A 63-residue minibinder against a tail protein: what the site asks of each side chain

The target is a tail protein, or possibly one domain of it. Its site poses a mixed problem. A helix offers a small greasy patch flanked by arginines, a strand edge offers backbone groups that want a pairing partner, and a loop beside them carries both acidic and greasy residues. A binder has to bury oil, answer positive charge and extend a sheet, all within a small footprint. Structures and outcomes alike are computed here; no measured affinity stands behind any of them.

Target sequence: MSKRPPFRARSSSVALQRAIVKEIRAQGINIWDGVNNKPEYPFIKIGEELTSGRTISKDAIGKMHNLTLHIWSDYDSSFEVKNLTDFLVDLLINSPLQLEEGFCIGKKELDHVRYTEAANGTYKNERAYLFLDFEVIDSTIDPY

Starting binder, and the first current lead: KKYLNFFYFFESEDGKKLTDEQEEKADKIAEKLIEEYDPEEINVKVYADDDGEIFVQFKIEVD

A model of the two together, with the target as the first chain:
Amino acid sequence: MSKRPPFRARSSSVALQRAIVKEIRAQGINIWDGVNNKPEYPFIKIGEELTSGRTISKDAIGKMHNLTLHIWSDYDSSFEVKNLTDFLVDLLINSPLQLEEGFCIGKKELDHVRYTEAANGTYKNERAYLFLDFEVIDSTIDPY
Amino acid sequence: KKYLNFFYFFESEDGKKLTDEQEEKADKIAEKLIEEYDPEEINVKVYADDDGEIFVQFKIEVD
Repeated sequence: MSKRPPFRARSSSVALQRAIVKEIRAQGINIWDGVNNKPEYPFIKIGEELTSGRTISKDAIGKMHNLTLHIWSDYDSSFEVKNLTDFLVDLLINSPLQLEEGFCIGKKELDHVRYTEAANGTYKNERAYLFLDFEVIDSTIDPY
Repeated sequence: KKYLNFFYFFESEDGKKLTDEQEEKADKIAEKLIEEYDPEEINVKVYADDDGEIFVQFKIEVD
């Protein structure tokens, strides 16, 4: 891992992730990088992403991206996570989302939301999982 | 084909490469993903620029 070959182009996954992180941070919402200490609550962790190839239309080729966002809150009821979840859906799904050059969003939609409780006696603050679907049209050539 | 992607963010003041400590953290992440998913292969890509964060992508092929 200490020596990586350079890559000439970014993938649709990178384009999507960068755009989402940028939008969330522009709202002043904390994002946990998954590496360092957790930020102050509430915060977002971008979870796993499932990608698959897709013929989006007769003349458009791209990928389907199923992305999970984890919403963490230490509020003592579900009010904050539900409000933040609704806000993120409006921000990412119900509003335009601009991707970097070479990529554009075809369709996007909310798949579902799952709310969970804190762990027994431990302040585990996984409160909401937001599952989002993005069709990303790729006008570049992915070298890999 | 279907892929699971995991992105981790590293703060970099020069925006160009991971520090040795950050590379060690990335290696530990890869070890955890290999242990959890038992993949035939895990592809690791590093995306860095002069003014931005460094993104490390871990990619695993799935059925």

In the starting model, the binder's first strand does much of the work. Its Tyr3 and Asn5 pair through their backbones with the target's Thr51 and Glu49, and Phe9 pairs with Asp33. Phe7 lies over the target's helix at Ser13, Val14 and Gln17. From the binder's third strand, Glu53 forms a salt bridge with the target's Arg25, and Phe55 rests against Arg18.

The first step swaps F7V/F9K/V44Y. The entry for this trio lists its predicted effect on binding as strongly unfavorable, so the current lead stays. Phe7 and Phe9 sit on the first strand, Phe9 against the target's Val21 and Asp33; Val44, on the second strand, touches the target's Arg4. The variant has no dependable modelled pose, so its new contacts can't be read. A charged lysine probably suits Val21 poorly, but three swaps came together and none can be singled out.

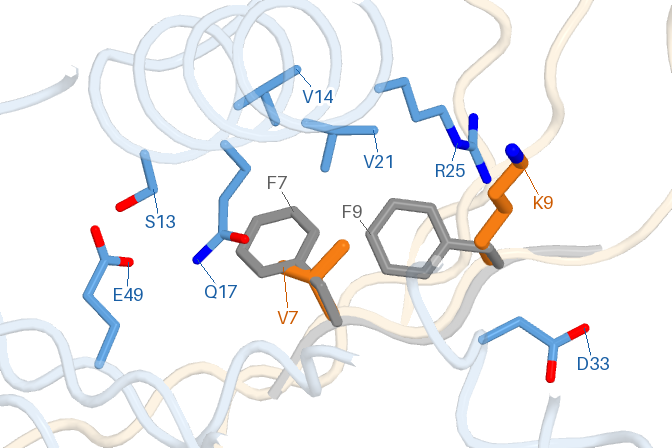
F7V and F9K laid onto the earlier design's pose, old side chains gray and new ones orange, with target residues including Ser13, Val14, Gln17, Val21 and Asp33 in blue. Each close-up shows one of several predicted models, with close polar atoms joined by dashes; the description keeps to bonds found in a majority of the models.

Next comes K2V, in the loop leading into the first strand. Per the model, binding after this swap, relative to the current lead, moves sharply downward, and the swap is dropped. Lys2 makes only loose contact with the target's Leu50, Thr51 and Ser52, and the variant's own placement is too uncertain to interpret. Such slight contacts don't explain so large a predicted loss.

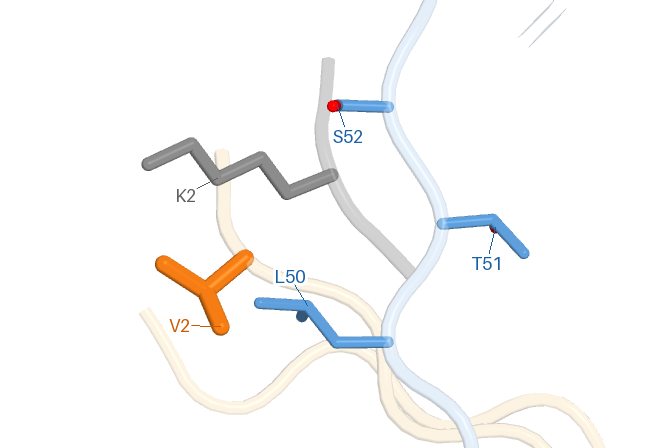
K2V laid onto the earlier design's pose, beside the target's Leu50, Thr51 and Ser52.

What is modeled in the following step is N5R, and it appears to impair binding badly, so the current lead is unchanged. Asn5, mid-strand, pairs with the target's Glu49 through its backbone and also hydrogen-bonds to Glu49 and Thr51. No reliable pose shows what Arg5 does instead. Opposite charges should attract here, so charge alone can't explain the result; arginine's much greater size may be the difficulty.

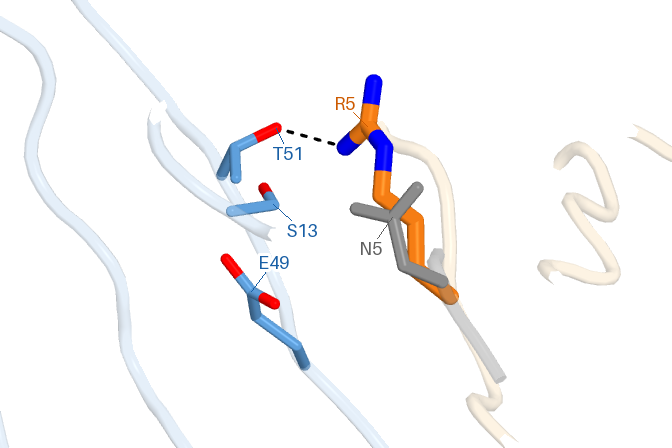
N5R, with the target's Ser13, Glu49 and Thr51.

Introduce D27Y, on the binder's helix, and what you get is a predicted decline in binding, plain rather than drastic. The current lead stands. Asp27 has no lasting contact with the target, and the model doesn't settle on a trustworthy position for Tyr27. The contacts therefore offer no explanation.

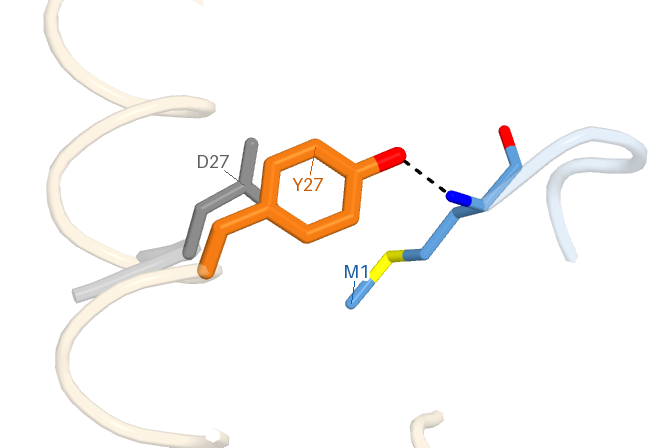
D27Y on the binder's helix, with the target's Met1.

The next swap returns to the first strand with N5V. Against the target, the N5V form is predicted to perform worse than the current lead, which is kept. The same asparagine contacts with Glu49 and Thr51 are at stake, and again the new pose is unclear. Valine's side chain can't hydrogen-bond, which plausibly costs something beside an acid and a hydroxyl. Taken with N5R, this suggests that the spot prefers a side chain both compact and polar.

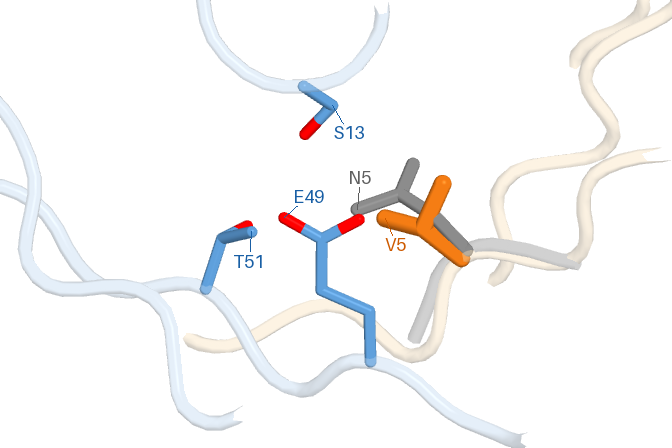
N5V, with the target's Ser13, Glu49 and Thr51.

So here's the deal with the F9L/K25R/K45M variant: it is predicted to bind the target far worse, and it is set aside. Phe9 lies against the target's Val21 and Asp33. Lys25, on the helix, rests on Val35 and hydrogen-bonds to Asn36, while Lys45, on the second strand, only grazes the target's own Phe7. The variant's contacts can't be resolved with confidence. Losing the aromatic ring at position 9 may matter, but the grouping leaves that unproven.

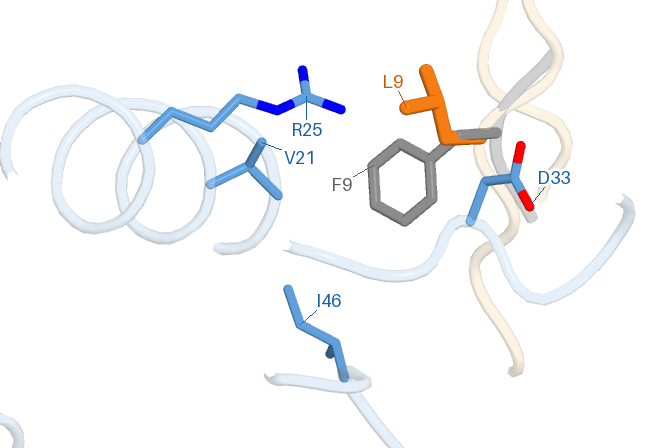
F9L laid onto the earlier design's pose, with the target's Val21, Arg25, Asp33 and Ile46.

V46D changes the second strand, where Val46 rests against the target's Arg4. The entry for V46D lists its predicted effect on binding as strongly favorable, and it becomes the current lead. Asp46 forms a salt bridge with Arg4 and a backbone pairing with the target's Phe7. Elsewhere, the binder's Lys2 now settles on Leu50, while Asn5 loses its side-chain bond to Glu49. The likeliest reason for the gain is charge: an acid answers an arginine in a way valine can't.

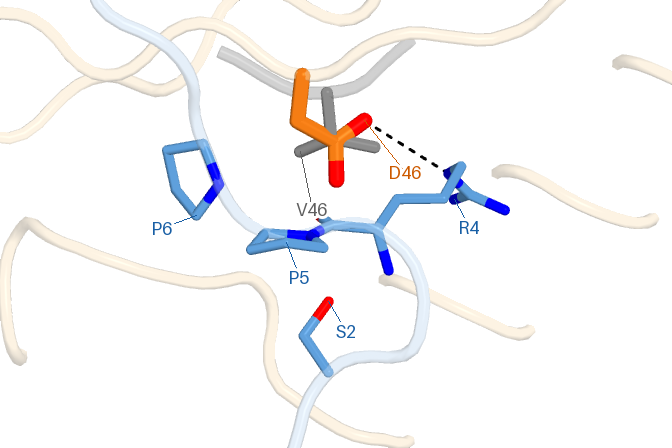
V46D, with the target's Ser2, Arg4, Pro5 and Pro6.

From this new lead, the next step takes F7H/L18K/E53D. Per the model, binding relative to the current lead moves steeply downward, and the lead holds. Phe7 covers Ser13, Val14 and Gln17, Leu18 sits loosely near the target's Arg4, and Glu53 holds Arg25 in a salt bridge. The replacements have no firm pose. Lysine near Arg4 would set like charges close together, one possible cost among three that can't be separated.

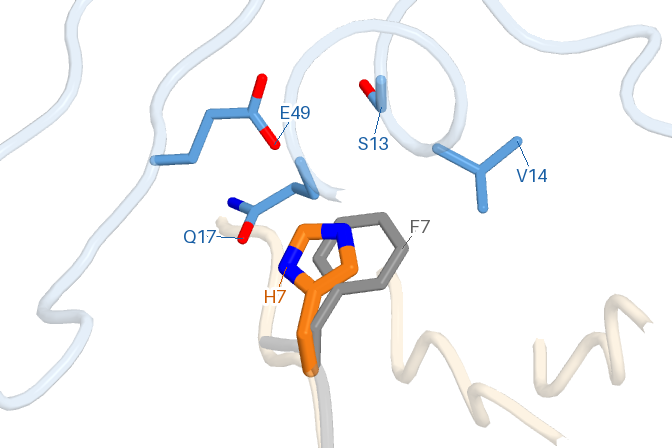
F7H laid onto the earlier design's pose, with the target's Ser13, Val14, Gln17 and Glu49.

What is modeled next is K1G, at the very start of the binder, and it appears to leave binding essentially unaffected. The current lead isn't replaced. Lysine and glycine alike make only passing contact with the target's Thr51, Ser52 and Gly53, although neighboring Lys2 loses its hold on Leu50. The side chain at position 1 probably contributes little.

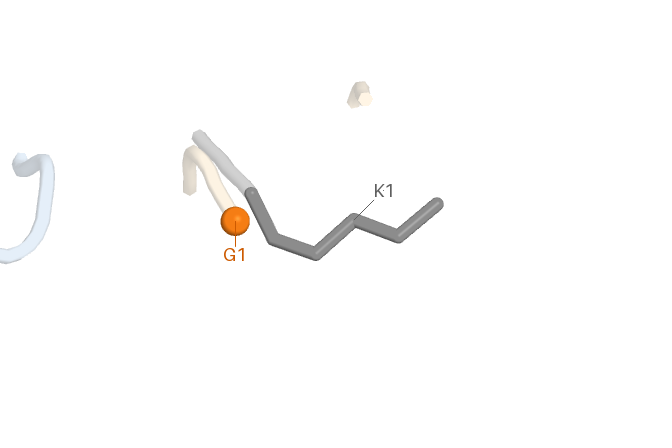
K1G at the start of the binder, where no target residue is close enough to be drawn.

Introduce E53D by itself, on the third strand, and what you get is a predicted decline in binding, a plain one, so glutamate remains. Asp53 still forms the salt bridge with the target's Arg25. Around it, Asn5 regains its bond to Glu49, but Phe9 loses a backbone bond to Asp33 and Lys2 leaves Leu50. The charge is unchanged, so aspartate's shorter side chain may be what suits Arg25 less well.

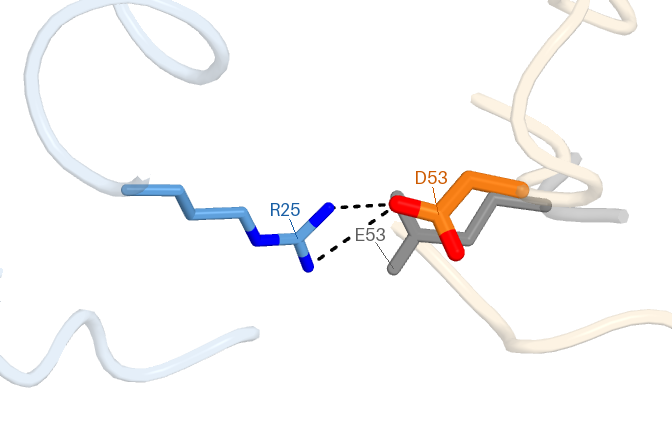
E53D, facing the target's Arg25.

The next swap is F7I, over the target's helix. Against the target, the F7I form is predicted to perform far better than the current lead, and it takes over that role. Ile7 touches the same Ser13, Val14 and Gln17 as the phenylalanine did. Nearby, Phe55 reaches Val14 but gives up Val21, and the binder's Gln57 gains a hydrogen bond to Ser11. A smaller greasy side chain may cover the patch while leaving its neighbors more room.

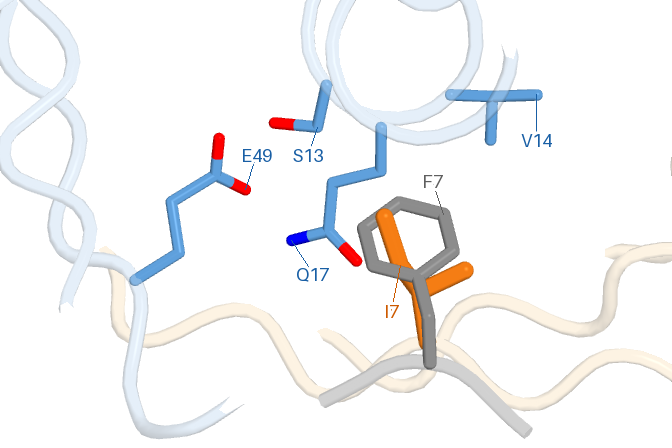
F7I, with the target's Ser13, Val14, Gln17 and Glu49.

Y8Q works on the opposite face of the same strand. So here's the deal with this variant: it is predicted to bind the target far worse, and Tyr8 stays in the lead. The tyrosine lies against the target's Asp33 and Val35, whereas the model gives Gln8 no position worth trusting. The loss of a broad aromatic surface beside Val35 is a reasonable suspect.

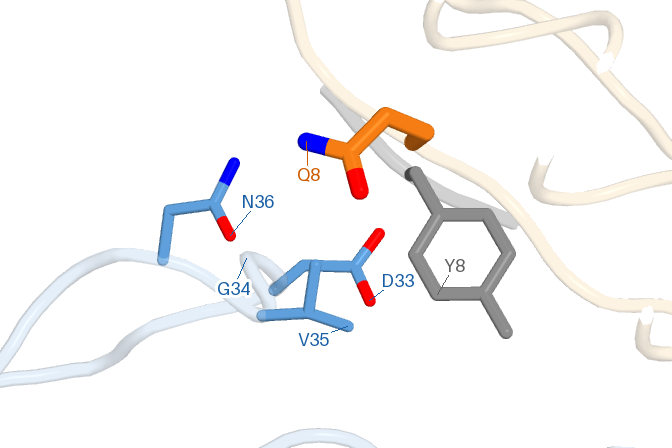
Y8Q, with the target's Asp33, Gly34, Val35 and Asn36.

A48P/D50K/F55W alters the second strand, the loop after it and the third strand. The entry for this set lists its predicted effect on binding as favorable, a plain gain, and all three swaps are carried forward. Ala48 had only brushed Arg4 and Arg18; Pro48 makes a backbone hydrogen bond to Arg18. Asp50's loose contact with the target's Lys22 disappears with lysine. Phe55 had touched Val14 and Arg18, and Trp55 spans Val14, Gln17, Arg18 and Val21. Tryptophan's larger aromatic surface may help, though the credit belongs to the set.

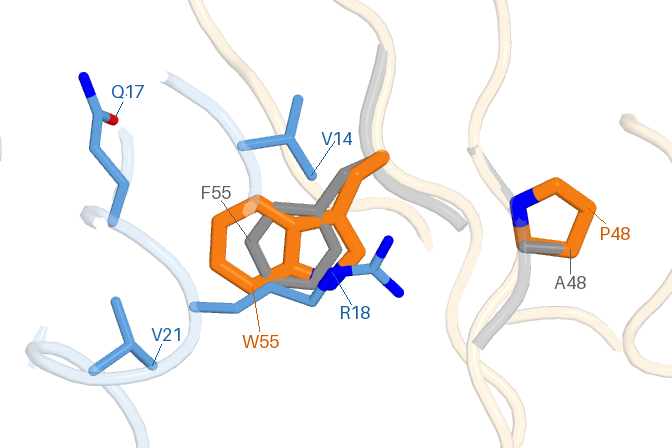
A48P and F55W, with the target's Val14, Gln17, Arg18 and Val21.

The following step groups K2V/Y8Q/K45E. Per the model, binding relative to the current lead moves far downward, so none of the three is kept. Val2 touches Leu50 only lightly where Lys2 had rested on it. Gln8 stays against Asp33 and Val35 and even bonds to Asp33's backbone, while Glu45 comes loosely near Arg4. Meanwhile Phe9 loses backbone bonds to Asp33 and Asn36. That new glutamine bond evidently doesn't make up for the changes as a whole, whose separate costs remain unknown.

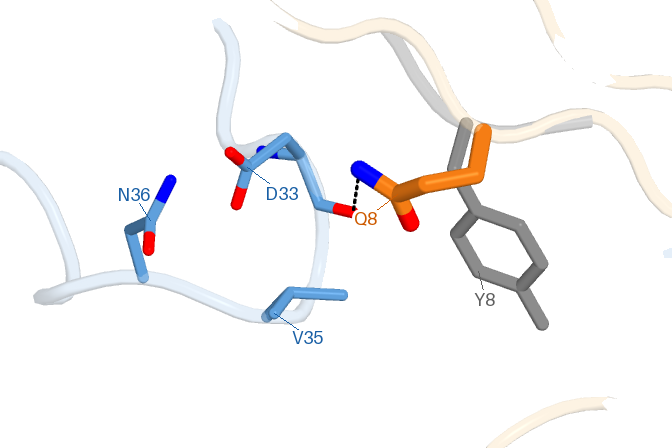
Y8Q, with the target's Asp33, Val35 and Asn36.

What is modeled now is K45E alone, on the second strand, and it appears to leave binding at about the same level. The current lead keeps its lysine. Neither side chain holds a lasting contact with the target, so even a reversal of charge has little to act on here.

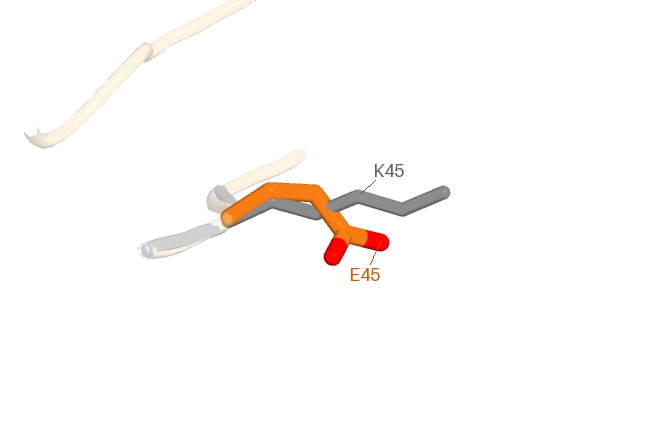
K45E, where no target residue is close enough to be drawn.

Introduce E40D, in a binder loop, and what you get is no real shift in predicted binding. The lead is unchanged. Neither acid has a stable contact with the target, and the charge is the same, which fits a position away from the working interface.

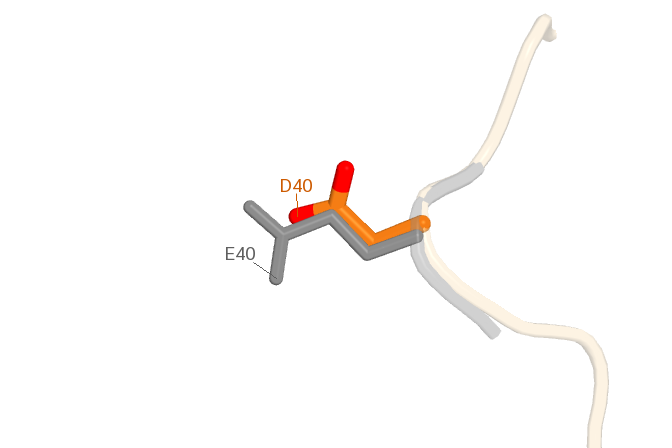
E40D in a binder loop, where no target residue is close enough to be drawn.

K1G is then tried again, this time on the improved background. Against the target, the K1G form is predicted to perform on a par with the current lead, which stays in place. Both residues still only skim Thr51, Ser52 and Gly53. Tyr47 picks up a backbone bond to Arg18, with no visible benefit. Position 1 again looks unimportant.

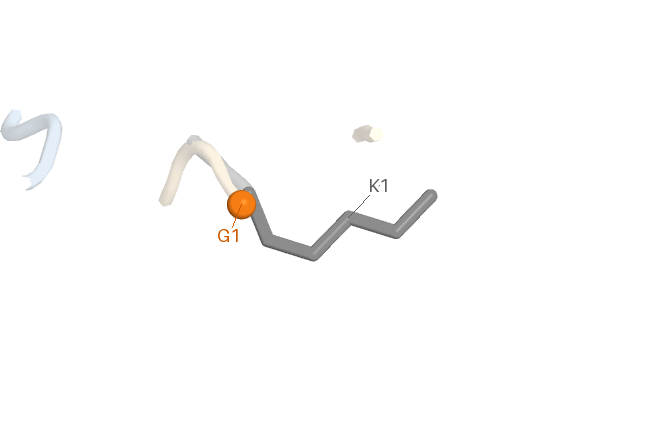
K1G on the later design, where no target residue is close enough to be drawn.

The next combination is Y3F/F10Q/E53D. So here's the deal with this variant: it is predicted to bind the target far worse, and it is discarded. In the lead, Tyr3 pairs with Thr51 through its backbone, Phe10 lies on Asn36, and Glu53 holds Arg25. The variant's pose is too uncertain to compare. E53D was unfavorable alone on an earlier lead and may contribute again, but the shares of the other two can't be told apart.

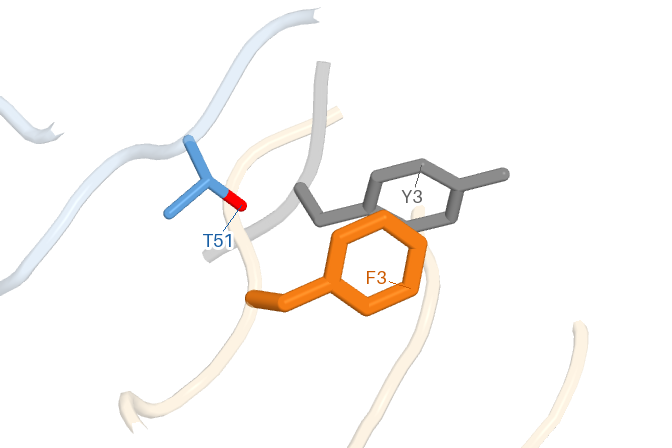
Y3F laid onto the earlier design's pose, with the target's Thr51.

K25I swaps a helix lysine that rests on the target's Val35 and hydrogen-bonds to Asn36. The entry for K25I lists its predicted effect on binding as null, and the current lead keeps Lys25. Ile25 has only light contact with the same two residues. The lost hydrogen bond was probably worth little, or isoleucine's greasier character offsets it.

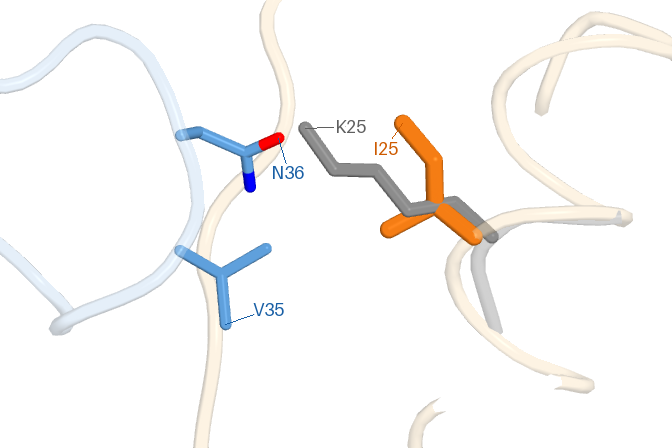
K25I, with the target's Val35 and Asn36.

That was the last step. The best design overall is the lead carrying F7I, V46D, A48P, D50K and F55W, predicted to bind far better than the starting binder.

Final binder: KKYLNFIYFFESEDGKKLTDEQEEKADKIAEKLIEEYDPEEINVKDYPDKDGEIWVQFKIEVD

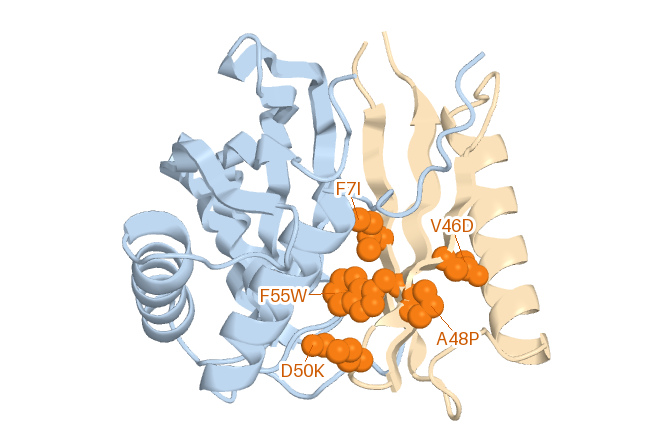
The whole final complex, target pale blue and binder pale orange, with the side chains that differ from the start shown as orange spheres.

The predictions favor a binder whose first strand lines up with the target's Glu49 to Thr51 edge and the loop at Asp33. Position 5 favors asparagine: both the large, charged arginine and the nonpolar valine lowered predicted binding. Position 8 favors tyrosine against Asp33 and Val35, since glutamine fell far behind alone and again in a group. Phenylalanine is the safer choice at position 9, although lysine and leucine were each tried only alongside other swaps. Lysine is favored at position 2, for reasons the contacts leave open.

Over the target's helix, a mid-sized greasy side chain seems to suit position 7, where isoleucine clearly beat phenylalanine; valine and histidine failed only in groups, so they remain unsettled. Tryptophan at position 55 covers more of the patch from Val14 to Val21, and proline at 48 adds a bond to Arg18, but their gain is shared with D50K.

The target's arginines call for acids. Glutamate at position 53 is favored over aspartate for Arg25, and in the final model the binder's Asp49, never varied, holds Arg18. Aspartate at 46 brought a large predicted gain, though its bridge to Arg4 doesn't stand out among the final model's contacts, so that explanation stays tentative.

Positions 1, 40 and 45 tolerated their single swaps, as did 25 with isoleucine, leaving room to adjust other properties. Distance from the target is no guarantee of freedom, however: D27Y lowered predicted binding without a visible cause. The predictions advise against trading tyrosine for a polar side chain at position 8, shortening the acid at 53, or giving up asparagine at 5. One untested concern remains: the binder's Lys59 sits near the target's Lys63, and like charges there are unlikely to help.